# Shaping a minibinder against a ferredoxin domain

The binder covers a stretch of β-strands, together with neighbouring loops and the side of a helix, on a (2Fe-2S) ferredoxin domain-containing protein from Bdellovibrionales. The 63-residue binder meets this surface with its second and third helices and the loop between them. Every structure and outcome here is a prediction, and no binding has been measured.

Target: MKTYNTPWSTGSIFICSKCGGSFDNPEMAEKLKTELRIHLKDQDGNKKIRVMVSGCLNVCIDNEQAVVYQPVSGVTETFTIGSNLEENIQEMKGILGKKLESV

Starting binder: SDYEEQEKILKKILEKNPDSQQLRAFVNAFIYIAKEIEKGDPDDDSEAEIAWLYQFVIQNFAS

Computed backbone of the complex, before any changes:
């Protein structure tokens, strides 16, 4: 049996690249990725959680931004956040903070 | 070139497991990042990300 080490020790975030088109912010996913990676680096979390942009996640809810969190071990979490960039940044910072508090 | 062949493999695996949200997120992230690399617009770690995504899917879903 071959074991494989995950390069990020807590988990991965996948942000849907298509949701922003539905609420007139097509760059939402890339802007979120950039800001959250900066935040994580400032919190020494950049080796713990990796933020990535993904294609369509098949979560199509009007005026909502789809996000998937994949912990290193445990159940995949699918959720949505709003359509306002600044509010989404603050909400995601809170979510990431809670994930980083896990032992 | 290598990404095109890897993408075909990943899409076949996803077709056999169409209800897996985990698999969908990984495969679609692979496709997105491969397109960014092909455009000449990768992030600093894009090649590491795409390699990890592919290996994870193969090791966990290709049985």
């Amino acid at each position: 049996m071959k074991t494989y080490n995950t390069p990020w020790s807590t988990g991965s975030i996948f942000i849907c690249s298509k949701c922003g088109g539905s609420f007139d912010n097509p760059e939402m996913a890339e802007k979120l990725k950039t800001e959250l990676r900066i935040h994580l680096k400032d919190q020494d979390g950049n080796k713990k959680i990796r933020v990535m942009v993904s294609g369509c996640l098949n979560v199509c809810i009007d005026n909502e931004q789809a996000v998937v969190y994949q912990p290193v071990s445990g159940v995949t979490e699918t959720f949505t956040i709003g359509s306002n960039l600044e509010e989404n940044i603050q909400e995601m910072k809170g979510i990431l903070g809670k994930k980083l508090e896990s032992v | 070139s290598d990404y095109e062949e890897q993408e075909k493999i990943l899409k076949k695996i996803l077709e056999k497991n169409p209800d897996s949200q985990q698999l969908r997120a990984f495969v679609n992230a692979f496709i997105y990042i491969a397109k960014e690399i092909e455009k000449g617009d990768p992030d600093d770690d894009s090649e590491a990300e795409i390699a990890w995504l592919y290996q994870f899917v193969i090791q966990n879903f290709a049985s």

Each mutant is built on the current lead, the best design so far. Substitutions are always in the binder, and target residues are marked as such.

## Tyr32Arg + Trp52Leu

Tyr32, in helix 2, touches target Ser17 and Val53 and hydrogen-bonds to target Glu30. Trp52, in helix 3, covers target Tyr4, Thr6, Pro7 and Trp8. Which is predicted to bind more tightly, mutant or starting design?

Result: The starting design, by far. The mutant cannot be placed reliably, so its contacts are unknown. Losing the aromatic rings may remove too much packing.

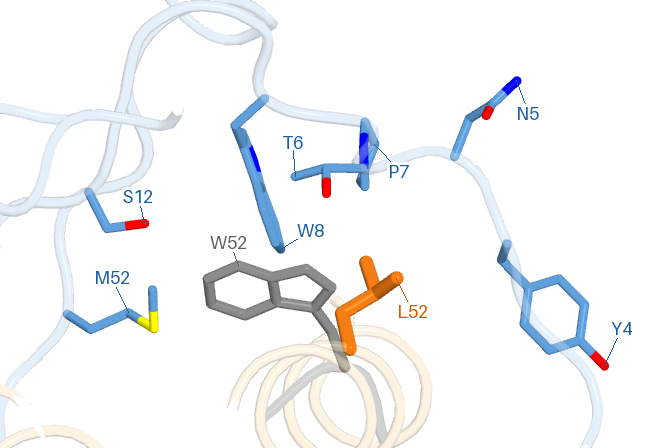
Trp52Leu near target Tyr4, Pro7 and Trp8, with the old side chain gray, the new one orange and target residues blue. In every panel, a dashed line is a polar contact in that particular model; the text follows the consensus of the predictions, so the two can differ.

## Glu36Arg + Trp52Phe

Glu36, in helix 2, sits near the like-charged target Glu30, while Trp52 lies on the target's N-terminal loop. What is the expected effect on binding?

Result: It is expected to improve, and both substitutions enter the current lead. Arg36 forms a salt bridge with target Glu30, despite nearby target Lys33. Phe52 keeps target Thr6, Pro7 and Trp8. Turning repulsion into attraction is a plausible, though not isolated, cause.

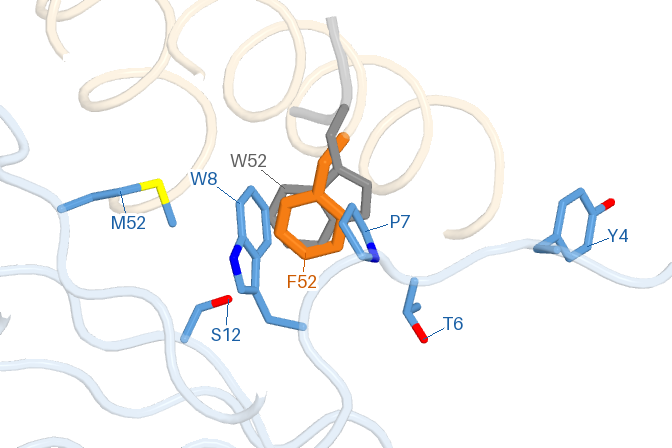
Trp52Phe beside target Thr6, Pro7 and Trp8.

## Ala48Glu + Gln55Asn

In helix 3, Ala48 grazes target Trp8 and Gln55 has no lasting contact. Does this pair strengthen predicted binding?

Result: No, it stays roughly level, and the lead stands. Glu48 reaches target Pro7 and Trp8, apparently to little benefit, while Asn55 remains unengaged.

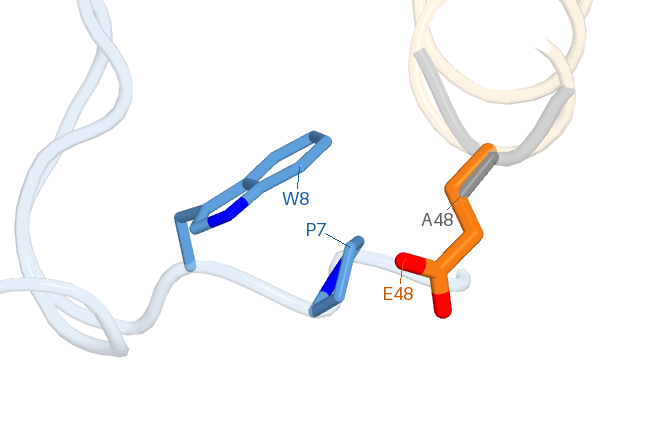
Ala48Glu beside target Pro7 and Trp8.

## Gln21Ser + Asp45Tyr

Gln21, in helix 2, hydrogen-bonds to the backbone of target Leu57 and touches target Thr78. Loop residue Asp45 brushes target Arg50. Does the mutant or the lead bind more tightly in the model?

Result: The lead. Ser21 hydrogen-bonds to target Thr78 but seems too short to reach target Leu57. Tyr45 only skims target Arg37 and removes a negative charge from a basic neighbourhood.

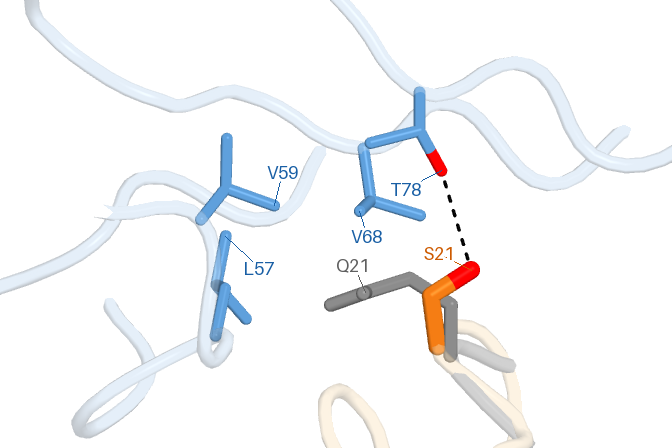
Gln21Ser among target Leu57, Val68 and Thr78.

## Glu49Asp + Gln55Asn

Glu49, in helix 3, forms salt bridges with target Arg37 and Arg50 and lies against target Trp8, Arg50 and Met52. Gln55 lacks a steady partner. How is binding expected to change?

Result: It should weaken. Asp49 keeps the salt bridges but stops packing against target Trp8 and Arg50. Since Gln55Asn was part of a neutral mutant, the shorter acid is the likelier cause.

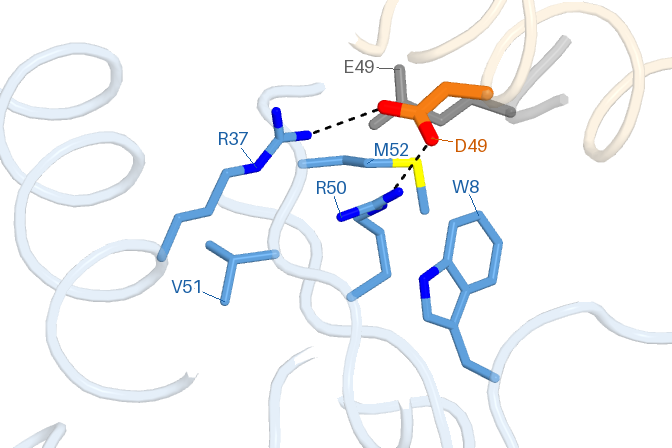
Glu49Asp among target Trp8, Arg37, Arg50 and Met52.

## Ala25Phe + Gln59Tyr

Ala25, in helix 2, nestles against target Phe14 and Val68. Gln59, near the binder's C-terminus, touches target Tyr4. Do these rings tighten the modelled grip?

Result: No, it loosens greatly. Phe25 trades target Phe14 for Leu57, which binder Gln21 and Arg24 release. Tyr59 adds target Lys2. Crowding at position 25 may be pushing its neighbours away.

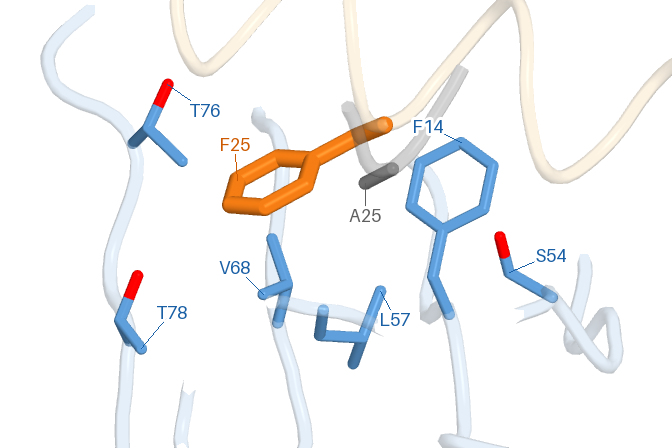
Ala25Phe among target Phe14, Leu57 and Val68.

## Leu53Ile + Phe56Met

In helix 3, Leu53 rests on target Phe14 and Met52, and Phe56 on target Gln70. Which should bind more tightly, mutant or lead?

Result: The lead, by a wide margin. Ile53 hardly reaches target Met52, and Met56 finds no stable partner. Both remain hydrophobic, so shape probably matters here.

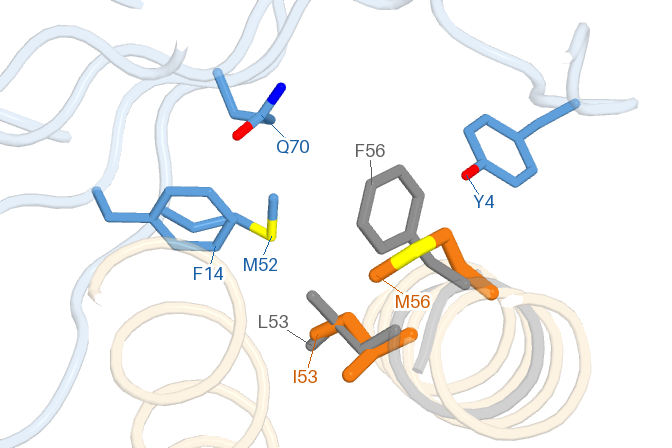
Leu53Ile and Phe56Met near target Phe14, Met52 and Gln70.

## Ala25Gly + Asp43Asn

Ala25 contacts target Phe14 and Val68, while loop residue Asp43 pairs with target Lys33 and Arg37. What is the predicted effect on binding?

Result: A large loss, with no dependable model of the complex. Glycine removes a methyl group and can destabilize a helix, while asparagine removes a charge. Either could be responsible.

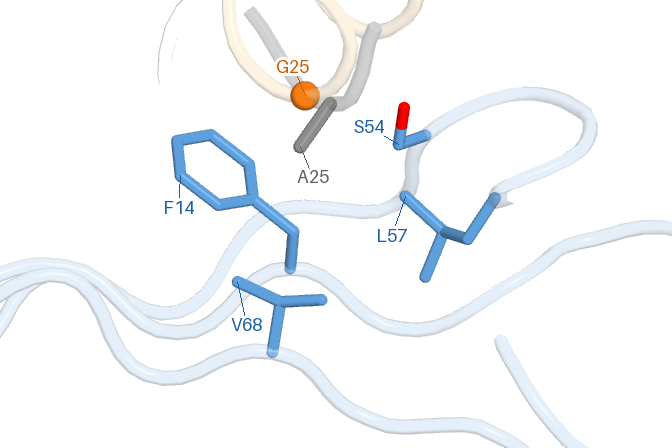
Ala25Gly near target Phe14 and Val68.

## Asp45Ser + Phe52Leu

Asp45 lightly touches target Arg50, and Phe52 covers target Thr6, Pro7 and Trp8. Is the mutant predicted to hold on more strongly?

Result: No, more weakly. Ser45 hydrogen-bonds to target Arg37, but Leu52 loses target Thr6, and binder Gln22 loses its hydrogen bond to target Gln70. A flat ring may suit position 52 better, though the lost charge could also matter.

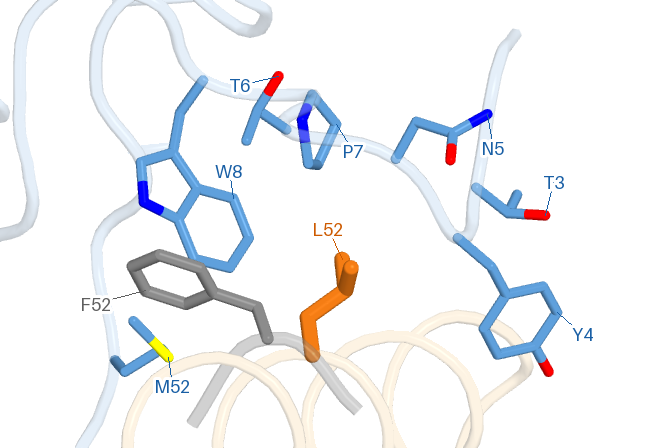
Phe52Leu beside target Thr6, Pro7 and Trp8.

## Gln21Met + Asn28Ser + Ala48Glu + Gln55Asn

In helix 2, Gln21 and Asn28 hydrogen-bond to the backbone of target Leu57 and Cys56, respectively. Ala48 grazes target Trp8, and Gln55 is unengaged. Which has the tighter predicted binding, mutant or lead?

Result: The mutant, which becomes the current lead with all four substitutions. Met21 packs against target Leu57, Val68 and Thr78, a largely nonpolar patch. Ser28 hydrogen-bonds to the backbone of target Gly55, and Glu48 reaches target Pro7 and Trp8. Ala48Glu + Gln55Asn was neutral by itself, which points to position 21, position 28 or both.

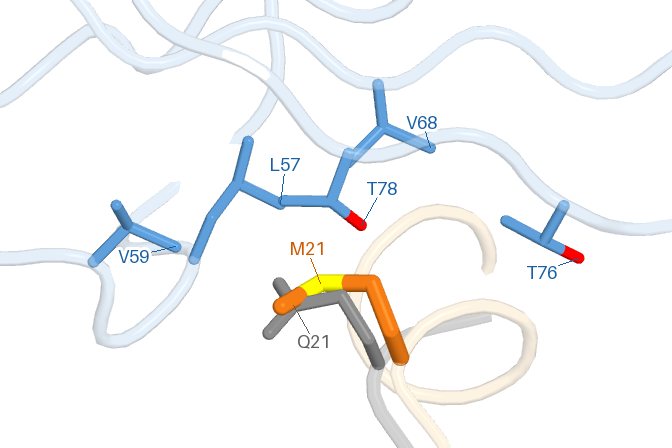
Gln21Met among target Leu57, Val68 and Thr78.

## Ser1Gly + Asp2Pro

Ser1 and Asp2, at the binder's N-terminus, make no steady contact with the target. What should happen to binding?

Result: It is predicted to improve, and the pair is carried forward. Neither new residue engages the target, so the contacts do not explain the gain.

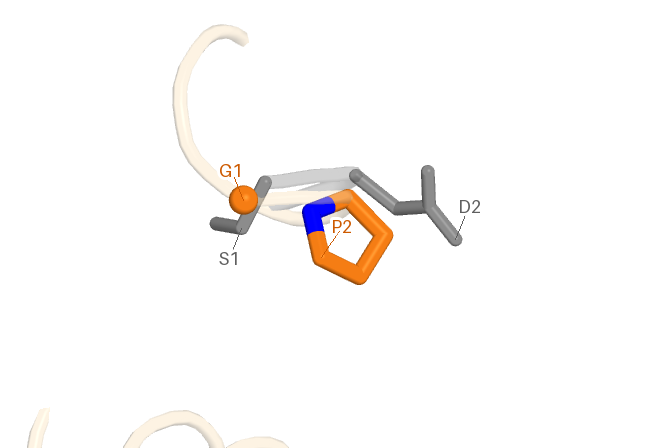
Ser1Gly and Asp2Pro, with no target residue close enough to draw.

## Phe26His + Gln59His

Phe26, in helix 2, lies against target Phe14 and Gln70. Gln59 now has no regular partner. Do the histidines strengthen computed binding?

Result: No, they weaken it. His26 keeps the same neighbours and His59 stays unengaged, while binder Ile33 loses target Met52. A more polar ring may be a poorer match for target Phe14.

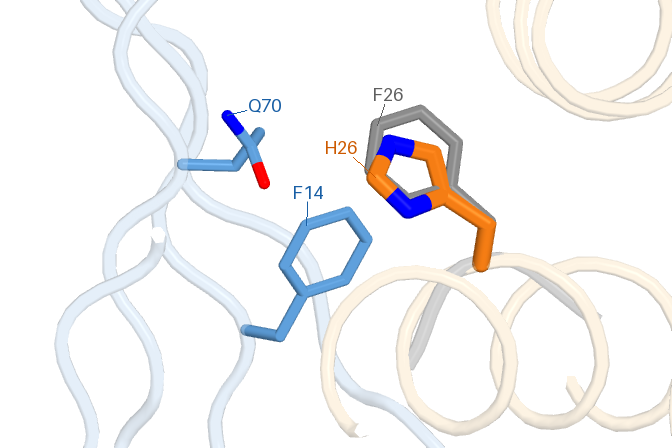
Phe26His beside target Phe14 and Gln70.

## Ala25Val + Asp43Ser + Phe52Tyr + Leu53Ile

Ala25 touches target Phe14 and Val68, and Asp43 pairs with target Lys33 and Arg37. Phe52 rests on target Trp8, and Leu53 on target Phe14 and Met52. Is the mutant or the lead expected to bind more tightly?

Result: The lead, by far. Val25 adds target Leu57 and Tyr52 hydrogen-bonds to target Ser12. However, Ser43 cannot form salt bridges, Ile53 loses target Phe14, and binder Met21 leaves target Val68 and Thr78. These losses apparently outweigh the gains.

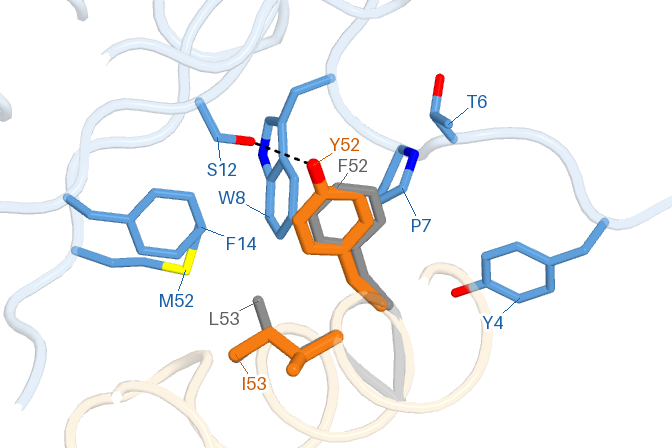
Phe52Tyr and Leu53Ile near target Trp8, Ser12, Phe14 and Met52.

## Glu49Asp + Ala51Arg

Glu49 bridges target Arg37 and Arg50 and touches target Trp8 and Met52. Ala51, also in helix 3, has no lasting contact. What change in binding is expected?

Result: A steep drop. Asp49 again keeps its salt bridges but loses target Trp8. Arg51 finds no partner, and the contacts leave the size of the drop unexplained.

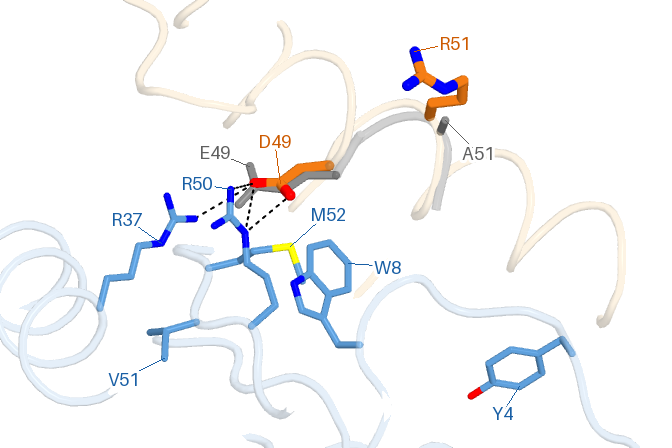
Glu49Asp and Ala51Arg near target Trp8, Arg37 and Arg50.

## Glu49Asp + Leu53Asn

Glu49 and Leu53 both rest on target Met52, with Glu49 also reaching target Trp8 and Leu53 target Phe14. Does this pair firm up predicted binding?

Result: No, it gets weaker. Asp49 loses target Trp8, and Asn53 only brushes its hydrophobic neighbours. Reduced packing is the likely cost.

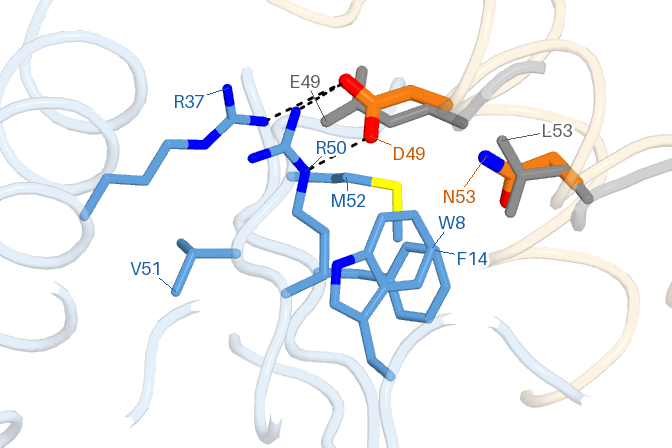
Glu49Asp and Leu53Asn near target Trp8, Phe14 and Met52.

## Leu53Asn + Tyr54Arg

Leu53 sits on target Phe14 and Met52, while the adjacent Tyr54 has no steady partner. Which binds more tightly in the model, mutant or lead?

Result: The lead. Arg54 stays unengaged, and Asn53 again makes only slight contact, suggesting that a small amide suits this nonpolar spot poorly.

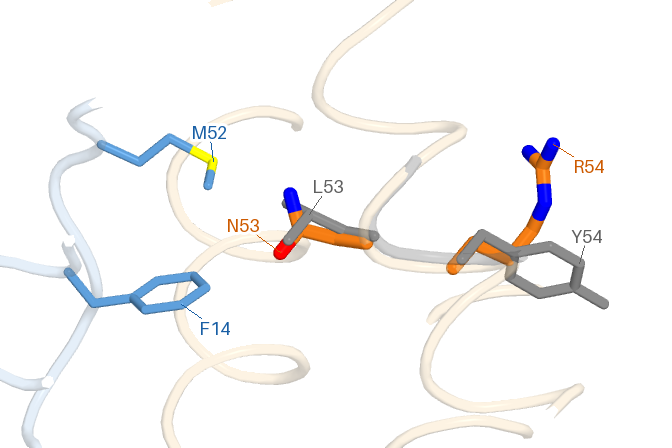
Leu53Asn and Tyr54Arg near target Phe14 and Met52.

## Phe26Ile + Leu53Phe

Both residues touch target Phe14, with Phe26 also meeting target Gln70 and Leu53 target Met52. What is the expected effect on binding?

Result: It should fall sharply. Phe53 adds target Trp8, but Ile26 loses target Gln70 and scarcely reaches target Phe14. Binder Gln22 and Ser28 also lose hydrogen bonds, suggesting that helix 2 sits less well.

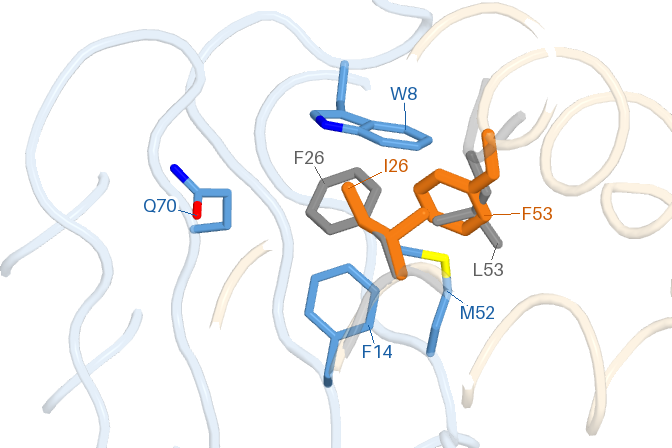
Phe26Ile and Leu53Phe near target Trp8, Phe14, Met52 and Gln70.

## The best design

The current lead carries Ser1Gly + Asp2Pro + Gln21Met + Asn28Ser + Glu36Arg + Ala48Glu + Trp52Phe + Gln55Asn. It is predicted to bind far better than the starting design, and its interface is modelled with confidence.

Final binder: GPYEEQEKILKKILEKNPDSMQLRAFVSAFIYIAKRIEKGDPDDDSEEEIAFLYNFVIQNFAS

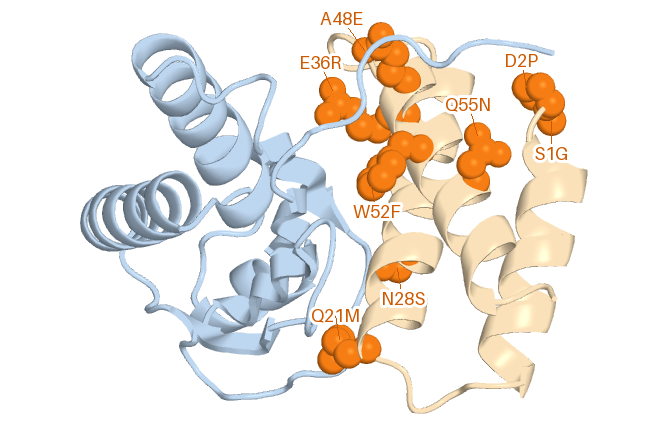
The whole final complex, target pale blue and binder pale orange, with side chains that differ from the start as orange spheres.

## What this target wants

Because the substitutions come in groups, preferences at single positions are inferences.

Around target Phe14, the predictions favor close hydrophobic packing: a small alanine at binder position 25, phenylalanine at 26 and leucine at 53. Nearby, they favor Met21 against target Leu57 and Val68, with Ser28 hydrogen-bonding to the backbone of target Gly55. Aromatic rings appear to suit position 32, against target Val53, and position 52, against target Trp8.

The favored charges complement the target's. Binder Arg36 faces target Glu30, Asp43 meets target Lys33 and Arg37, and Asp45 meets target Arg50. Position 49 seems to need glutamate, long enough to reach target Trp8 while pairing with target Arg37 and Arg50.

The predictions argue against enlarging or removing the side chain at 25, neutralizing the loop's acids, shortening Glu49, or replacing Phe26 or Leu53, even with other hydrophobic residues.